The target is 4a-hydroxytetrahydrobiopterin dehydratase from Candidatus Saccharibacteria, and the binder is a 64-residue minibinder.

Target sequence: MADEPTRYEALAGDALKTAVASLNVGWSALPGRGLVRVVETPGFDEGFDLVGKIVQAARRHNHHPEITLRYGEVEIALTTHEAGGITDADVRLARELDGLIAGSLADQS

Starting binder, the first working design: HKKAVEIIIPLDGDAIPIEIKPMEDREPSEEEQEEARRGLIKFARQFGLNVEEALRQLEEAFNA

Predicted complex (target, then binder):
Amino acid sequence: MADEPTRYEALAGDALKTAVASLNVGWSALPGRGLVRVVETPGFDEGFDLVGKIVQAARRHNHHPEITLRYGEVEIALTTHEAGGITDADVRLARELDGLIAGSLADQS
Amino acid sequence: HKKAVEIIIPLDGDAIPIEIKPMEDREPSEEEQEEARRGLIKFARQFGLNVEEALRQLEEAFNA
């Protein structure tokens, strides 16, 4: 295991493009916002359920999304403020959220 | 001016901010507002939040 301190650096250029391409097509890298995804839900009940799962995942990662809940959608924004942009930590959480969202949608089908 | 419910989930020395907002381009229906109240109560209980305070914020967010 590496003994060097872990340091988050903002992804840029091809590294950022590659990271975003590895995620669900619903994620966009938006300047000033970070990784942003809007998930459609049937209504507030399903939205709150999804937000609860997102919060539990965020706790496991010790990495904190901004979450906005509206009727019929949940918006998730991930960024690393100390790095001033999108880092591997953001991508790692986004990947777990892709699994959670896919699981929720499959259960509704 | 539209308002939002701001919920902060406490962690060990940190927090997760959550906003619950009306639609940006339309007003929520009465059915949507009732559904939001029901969902908020369930969510607040799940995370040990103050249900009455959260509902007060929600009512303010829905009132013009």

Every structure and every verdict on binding below is computed from a modelled interface; none is measured.

Would Phe47→Met hurt how this binder sticks to the target? Phe47 sits on the binder's first helix, its ring against the target's Gly52, Val55 and Arg59.

Prediction: no, likely no real effect, so the working design keeps Phe47. Met47 holds on to Val55 alone. Nearby, the binder's Ile9 also leaves Val55, and Asp14 loses its hydrogen bond to the target's His64. Since these losses carry no predicted cost, the aromatic ring is probably not essential here.

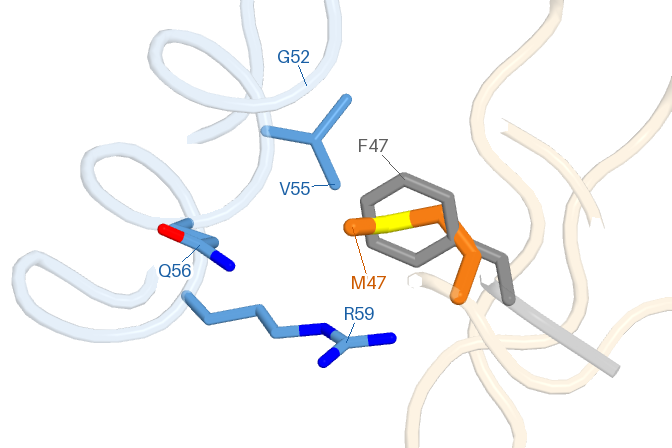
Close-up of Phe47→Met, old side chain gray and new one orange, with the target's Gly52, Val55, Gln56 and Arg59 in blue. Each close-up shows one of several predicted models, with close polar atoms joined by dashes; the description keeps to bonds found in a majority of the models.

Would the Glu32→Leu, Gly39→Leu mutant bind the target less well than the working design? Both residues are on the first helix. Glu32 lies against the target's Tyr71, while Gly39, with no side chain, only grazes Asp45 and Phe48.

Prediction: yes, far less well, and neither substitution is kept. The model can't place this mutant reliably on the target, so there are no new contacts to read. One substitution removes a charge and the other adds bulk where there was none; either could be to blame, and the pair doesn't say which.

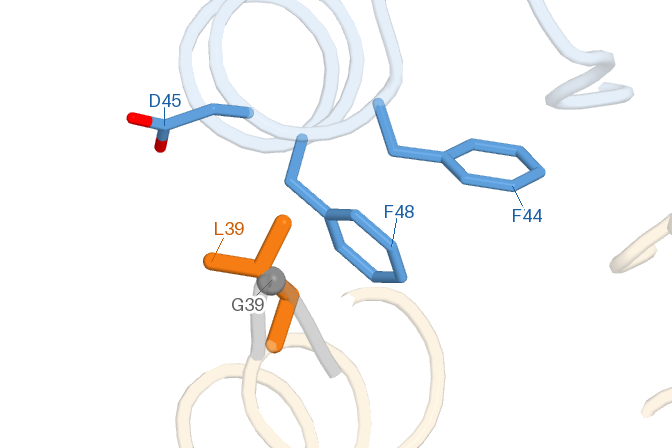
Close-up of Gly39→Leu, with the target's Phe44, Asp45 and Phe48.

Does Glu19→Ile improve complementarity at the interface with the target? Glu19 is on the binder's second strand, where its backbone hydrogen-bonds with the backbone of the target's Ile67 and Leu69.

Prediction: no, binding is unchanged, and Glu19 stays. Ile19 keeps both backbone bonds and adds a contact with the target's Thr68. The likely reason is that the backbone does the main work at this position, whichever of these two side chains it carries.

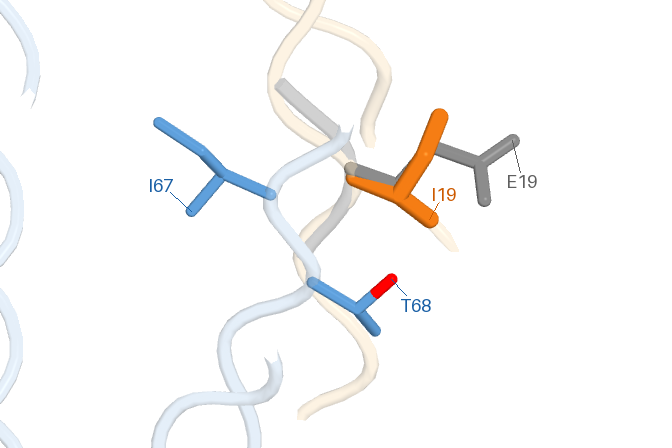
Close-up of Glu19→Ile, with the target's Ile67 and Thr68.

Is the Asp14→Leu, Lys21→Glu mutant something I'd regret ordering, binding-wise? Asp14, in a loop, touches the target's His64 and hydrogen-bonds to it. Lys21, on the second strand, touches Thr68 and Arg70 and shares a backbone bond with Leu69, but its positive charge sits close to Arg70's.

Prediction: not really; binding is about the same, and the working design is left alone. Leu14 gives up His64 and merely skims Ala58 and Arg59. Glu21 keeps the backbone bond and forms a salt bridge with Arg70, as opposite charges can. A gain at one position may be offsetting a loss at the other, though the pair can't prove it.

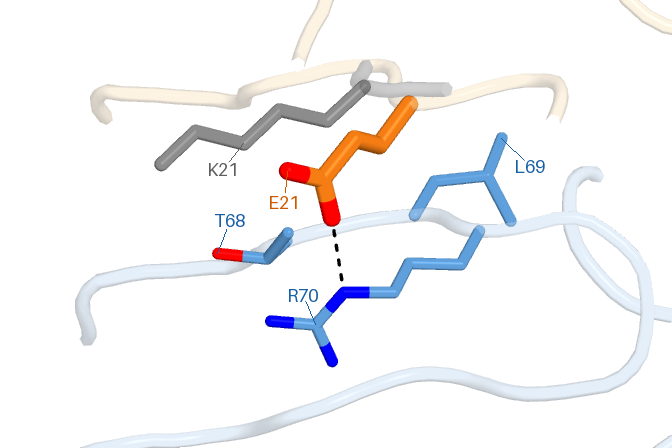
Close-up of Lys21→Glu, with the target's Thr68, Leu69 and Arg70.

Would you expect Ile16→Val with Lys42→Ala to destabilise the binder–target complex? Ile16, on the second strand, rests against the target's Val55 and His64. Lys42, on the first helix, forms a salt bridge with Asp49.

Prediction: no, complex stability likely stays the same, and neither substitution is adopted. Val16 still reaches His64 but not Val55, Ala42 has no lasting contact with the target, and Asp14's hydrogen bond to His64 disappears. Valine is nearly as large and as greasy as isoleucine, which may help at position 16. Why losing the salt bridge appears to cost nothing isn't clear from the contacts.

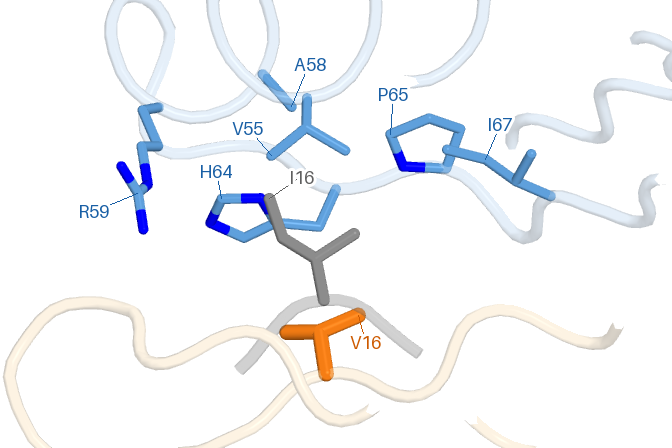
Close-up of Ile16→Val, with the target's Val55, Ala58, Arg59, His64, Pro65 and Ile67.

Is combining Pro17→Glu and Glu19→Lys likely to be harmful to binding? Both positions are on the second strand. Pro17 just brushes the target's Pro65, Glu66 and Ile67; Glu19 makes its backbone bonds with Ile67 and Leu69.

Prediction: no, likely beneficial, and both substitutions join the working design. Yet the contacts hardly move. Glu17 still brushes Pro65 and Ile67, and Lys19 keeps the same two backbone bonds. Nothing in that list explains the gain, and the two changes can't be credited separately.

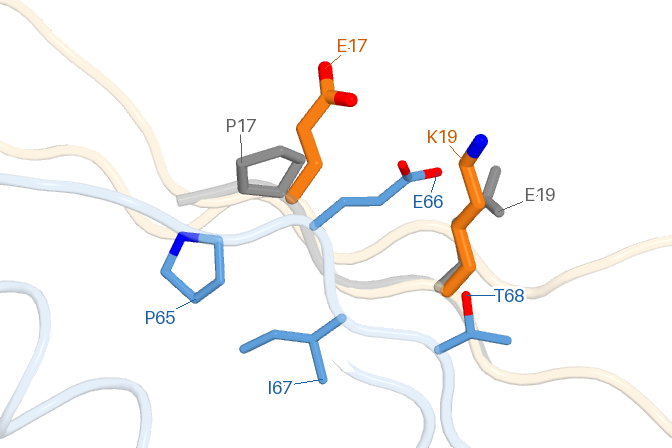
Close-up of Pro17→Glu and Glu19→Lys, with the target's Pro65, Glu66, Ile67 and Thr68.

Would Glu17→Ile plus Gln46→Lys hurt how this binder sticks to the target? The new Glu17 only skims the target's Pro65 and Ile67. Gln46, on the first helix, has a similarly slight contact with Gln56.

Prediction: no, it should help, actually, and both substitutions are carried forward. Ile17 now shares a backbone hydrogen bond with the target's Ile67, while Lys46 touches Gln56 as lightly as before. Elsewhere, the binder's Glu24 gains a salt bridge with Arg70, and Phe43 loses its contact with Gly52. The added backbone bond and the charge pairing may both contribute, but neither substitution can claim the gain alone.

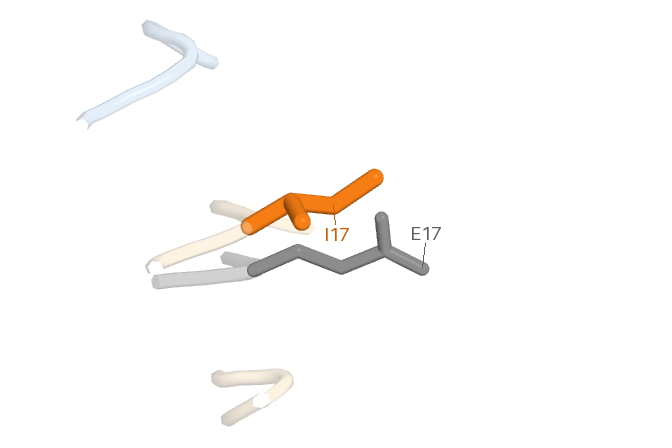
Close-up of Glu17→Ile, with no target residue near enough to be drawn.

Would the Asp12→His, Ile18→Leu mutant bind the target less well than the working design? Asp12, on the first strand, hardly meets the target's Asn62. Ile18, on the second, nestles against Val51 and Ile67.

Prediction: yes, less well, so Asp12 and Ile18 remain. Both new side chains keep the old contacts. The changes are elsewhere: Glu24 loses its salt bridge with the target's Arg70 and Met23 leaves the same residue, while Lys19 reaches Thr68 and Phe43 regains Gly52. Losing the charge pairing may be part of the drop, but the pair leaves the cause open.

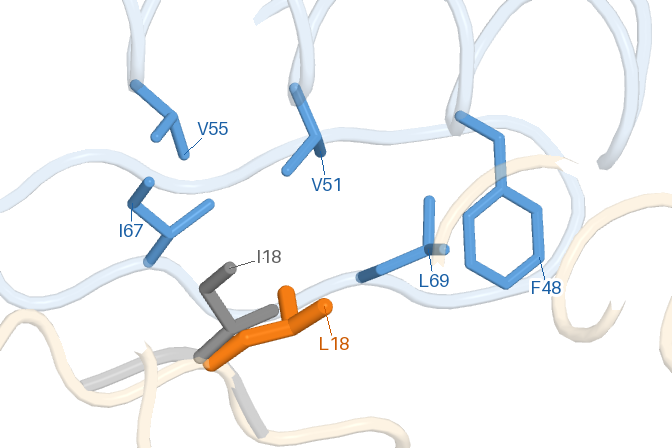
Close-up of Ile18→Leu, with the target's Phe48, Val51, Val55, Ile67 and Leu69.

Does Ile17→Pro improve complementarity at the interface with the target? Ile17's recorded tie to the target is the backbone bond with Ile67.

Prediction: no, binding worsens, and Ile17 stays. Pro17 merely grazes the target's Ile67, and the backbone bond is gone. Met23 trades Arg70 for Tyr71, and Glu35 gains a contact with Gly43, apparently too little to compensate. The lost backbone bond is the likeliest reason.

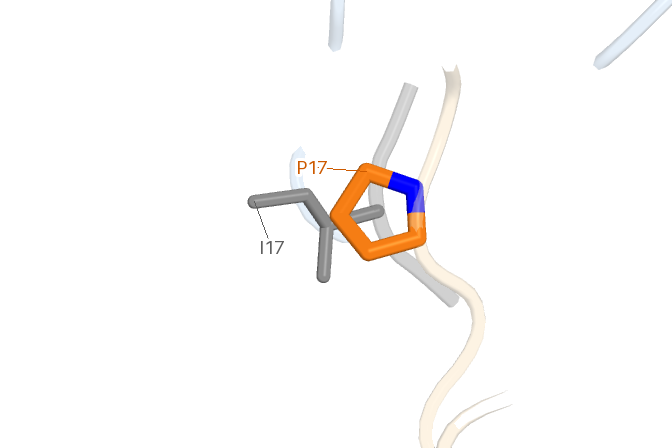
Close-up of Ile17→Pro, with no target residue near enough to be drawn.

Is the Asp12→Glu, Gln57→Arg mutant something I'd regret ordering, binding-wise? Asp12 has only its faint contact with the target's Asn62, and Gln57, on the binder's second helix, has no lasting contact at all.

Prediction: probably; binding gets much worse, and the working design doesn't change. Neither Glu12 nor Arg57 settles on the target. Around them, Ile9 leaves Val55, Ile16 leaves Ala58 and Met23 leaves Arg70, while Lys19 gains Thr68, Met23 gains Tyr71 and Lys42 gains a salt bridge with Asp45. Less greasy contact fits a decline, but these shifts don't account for one so large.

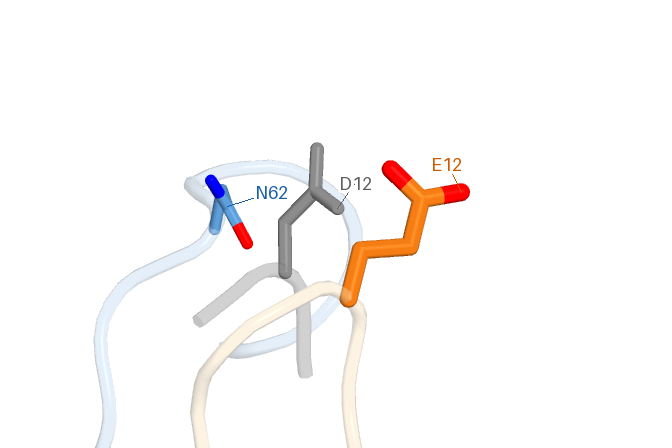
Close-up of Asp12→Glu, with the target's Asn62.

Would you expect Ile17→Phe with Glu32→Met to destabilise the binder–target complex? Ile17 supplies the backbone bond with the target's Ile67, and Glu32 lies against Tyr71.

Prediction: yes, the complex is likely destabilised, and both substitutions are dropped. Phe17 retains the backbone bond and Met32 still meets Tyr71. Glu35 even gains Gly43 and Phe43 gains Gly52, with only Met23's contact with Arg70 lost. The contacts don't explain the result, and the pair hides which substitution matters.

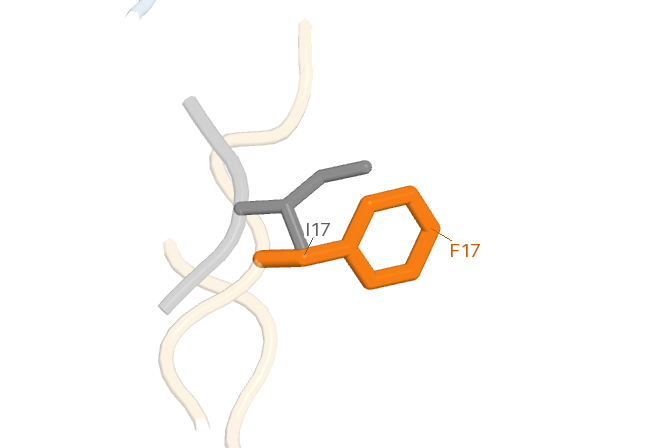
Close-up of Ile17→Phe, with no target residue near enough to be drawn.

Is Pro10→Thr likely to be harmful to binding? Pro10 is on the first strand and has just a passing contact with the target's Arg59.

Prediction: no, likely beneficial, and by a large margin; Thr10 enters the working design. The whole binder shifts on the target. Thr10 now rests against Glu66, and the binder's Glu6 reaches Thr68 and Arg70, forming a salt bridge with the latter. In exchange, Ile9 leaves Val55, Leu11 leaves Arg59 and Asp14 loses its hydrogen bond to His64. The gain probably reflects the new placement as a whole, more than Thr10's own contact.

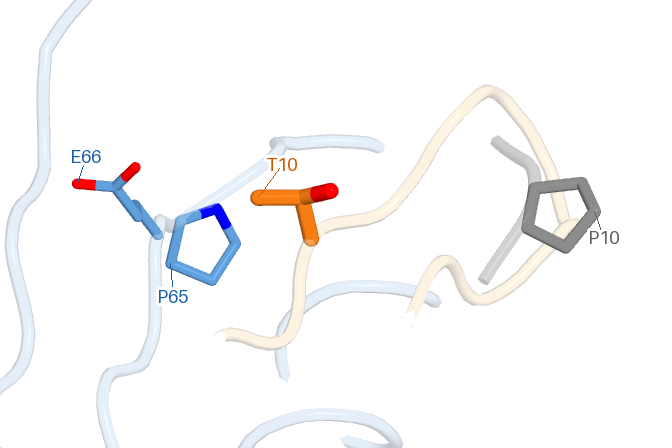
Close-up of Pro10→Thr, the old binder laid onto the new pose, with the target's Pro65 and Glu66.

Would Ile7→Trp together with Phe43→Arg hurt how this binder sticks to the target? In the shifted pose, Ile7 on the first strand lies against the target's Phe48 and Leu69 and shares a backbone bond with Leu69. Phe43, on the first helix, covers Phe48, Val51 and Gly52.

Prediction: yes, it's predicted to hurt badly, and both original residues stay. The model finds no trustworthy placement, so there are no new contacts to compare. Arginine brings a charge to a greasy patch and tryptophan brings extra bulk; either is a plausible cause, but they aren't separated.

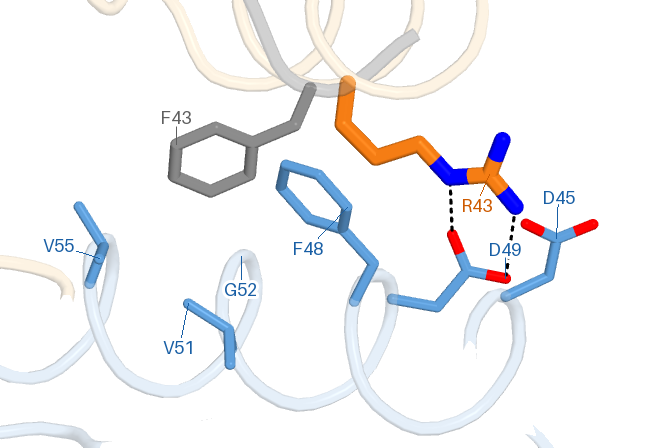
Close-up of Phe43→Arg, with the target's Asp45, Phe48, Asp49, Val51, Gly52 and Val55.

Would the Ile8→Val, Phe47→Tyr mutant bind the target less well than the working design? Ile8, on the first strand, leans on the target's Glu66. Phe47 now covers Gly52, Val55 and Gln56.

Prediction: no, about as well, so the working design stands. Val8 still leans on Glu66. Tyr47 exchanges its packing for a hydrogen bond to Gln56, while Lys42's salt bridge with Asp49 and Phe43's contact with Gly52 disappear. Tyrosine's added polarity may help balance what is lost.

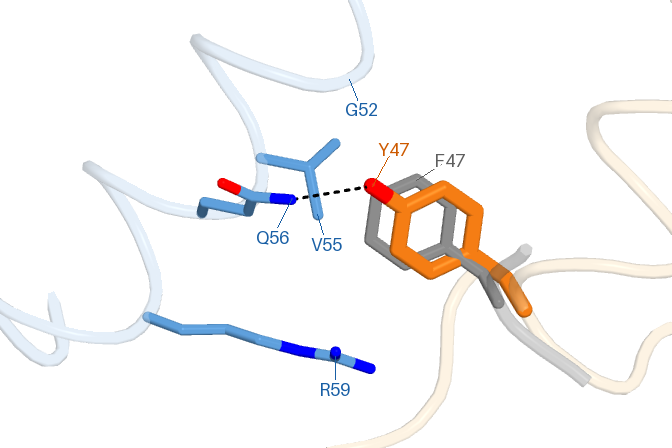
Close-up of Phe47→Tyr, with the target's Gly52, Val55, Gln56 and Arg59.

Does Phe47→Glu improve complementarity at the interface with the target? The same ring, over Gly52, Val55 and Gln56, now gives way to a negative charge.

Prediction: no, binding is unchanged, and Phe47 is retained. Glu47 loses that packing but forms a salt bridge with the target's Arg59. Leu11's backbone gains a hydrogen bond to His64, and Phe43 loses Gly52. The new charge pairing plausibly makes up for the missing ring.

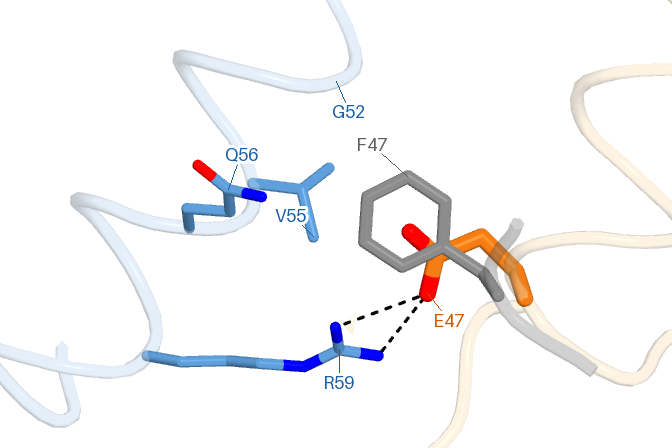
Close-up of Phe47→Glu, with the target's Gly52, Val55, Gln56 and Arg59.

Is the Glu6→Gln, Asp14→Ser mutant something I'd regret ordering, binding-wise? Glu6 touches the target's Thr68 and Arg70 and has its salt bridge with Arg70. Asp14 now hydrogen-bonds to Arg59 through its backbone.

Prediction: not really; binding is unchanged, and neither substitution is taken up. Gln6 keeps both neighbours and replaces the salt bridge with a hydrogen bond to Arg70. Ser14 keeps the backbone bond to Arg59. A polar side chain at position 6 seems to be enough, even without the charge.

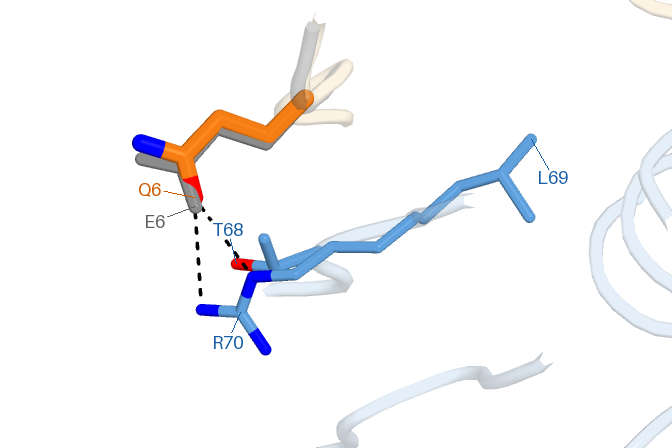
Close-up of Glu6→Gln, with the target's Thr68, Leu69 and Arg70.

Would you expect Gly39→Ser to destabilise the binder–target complex? Gly39 slightly touches the target's Asp45 and Phe48.

Prediction: no, complex stability likely stays the same, and Gly39 remains. Ser39 rests against Phe44, Asp45 and Phe48, while Glu35 gains contacts with Gly43 and Asp45 and a hydrogen bond to Asp45's backbone. Serine is small enough to fit, it seems, but the extra contacts bring no predicted gain.

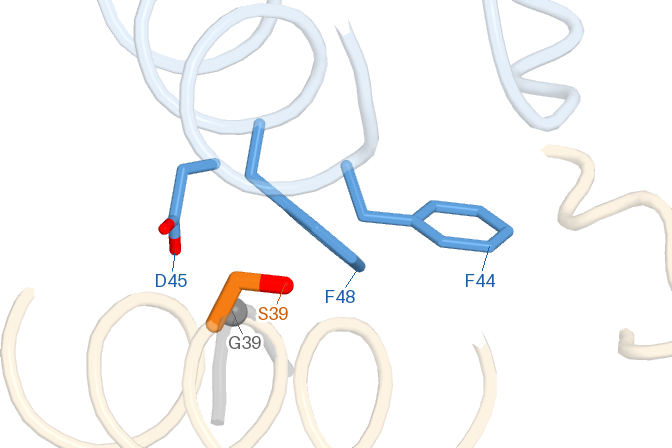
Close-up of Gly39→Ser, with the target's Phe44, Asp45 and Phe48.

The overall best is therefore the working design that Pro10→Thr produced. It differs from the start at Thr10, Ile17, Lys19 and Lys46, and is predicted to bind far better.

Final binder: HKKAVEIIITLDGDAIIIKIKPMEDREPSEEEQEEARRGLIKFARKFGLNVEEALRQLEEAFNA

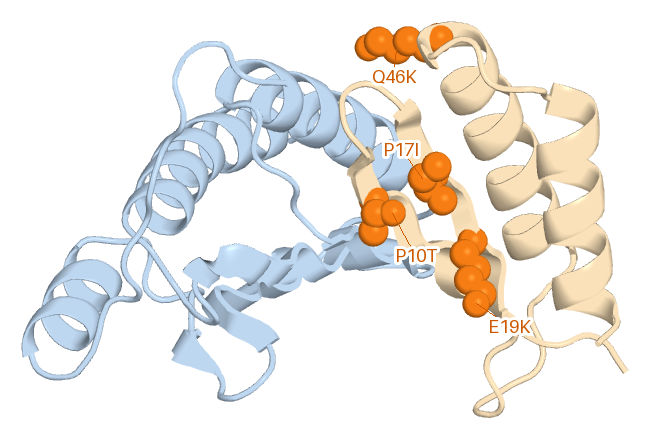
The whole final complex, target pale blue and binder pale orange, with the side chains that differ from the start as orange spheres.

What does this target want from a binder? The predictions favor a strand laid along its residues 66–70. In the final design, the backbones of Ile7 and Ile9 bond with the target's Leu69 and Ile67, and Thr10 is predicted to suit the strand far better than proline. At position 17, isoleucine is favored over proline; phenylalanine appears only in a losing pair.

Beside the strand, the first helix should offer greasy side chains to the target's Phe44, Phe48, Val51 and Gly52: Ala36, Leu40 and Phe43. A charge at position 43 looks risky, though Arg43 was tried only alongside Trp7. Position 47 is forgiving, since methionine, tyrosine and glutamate all do about as well as phenylalanine.

Around this core, polar partners suit the target's charges: glutamate or glutamine at position 6 for Arg70, and Arg38 for Asp45. Lys42 pairs with Asp49, but appears dispensable.

Keep position 39 small: serine is tolerated, while leucine features in a pair that fails badly. Be wary of replacing Asp12 or Glu32 as well. Every mutant that changes either one is predicted to bind worse, but always with a second substitution, so the blame stays uncertain.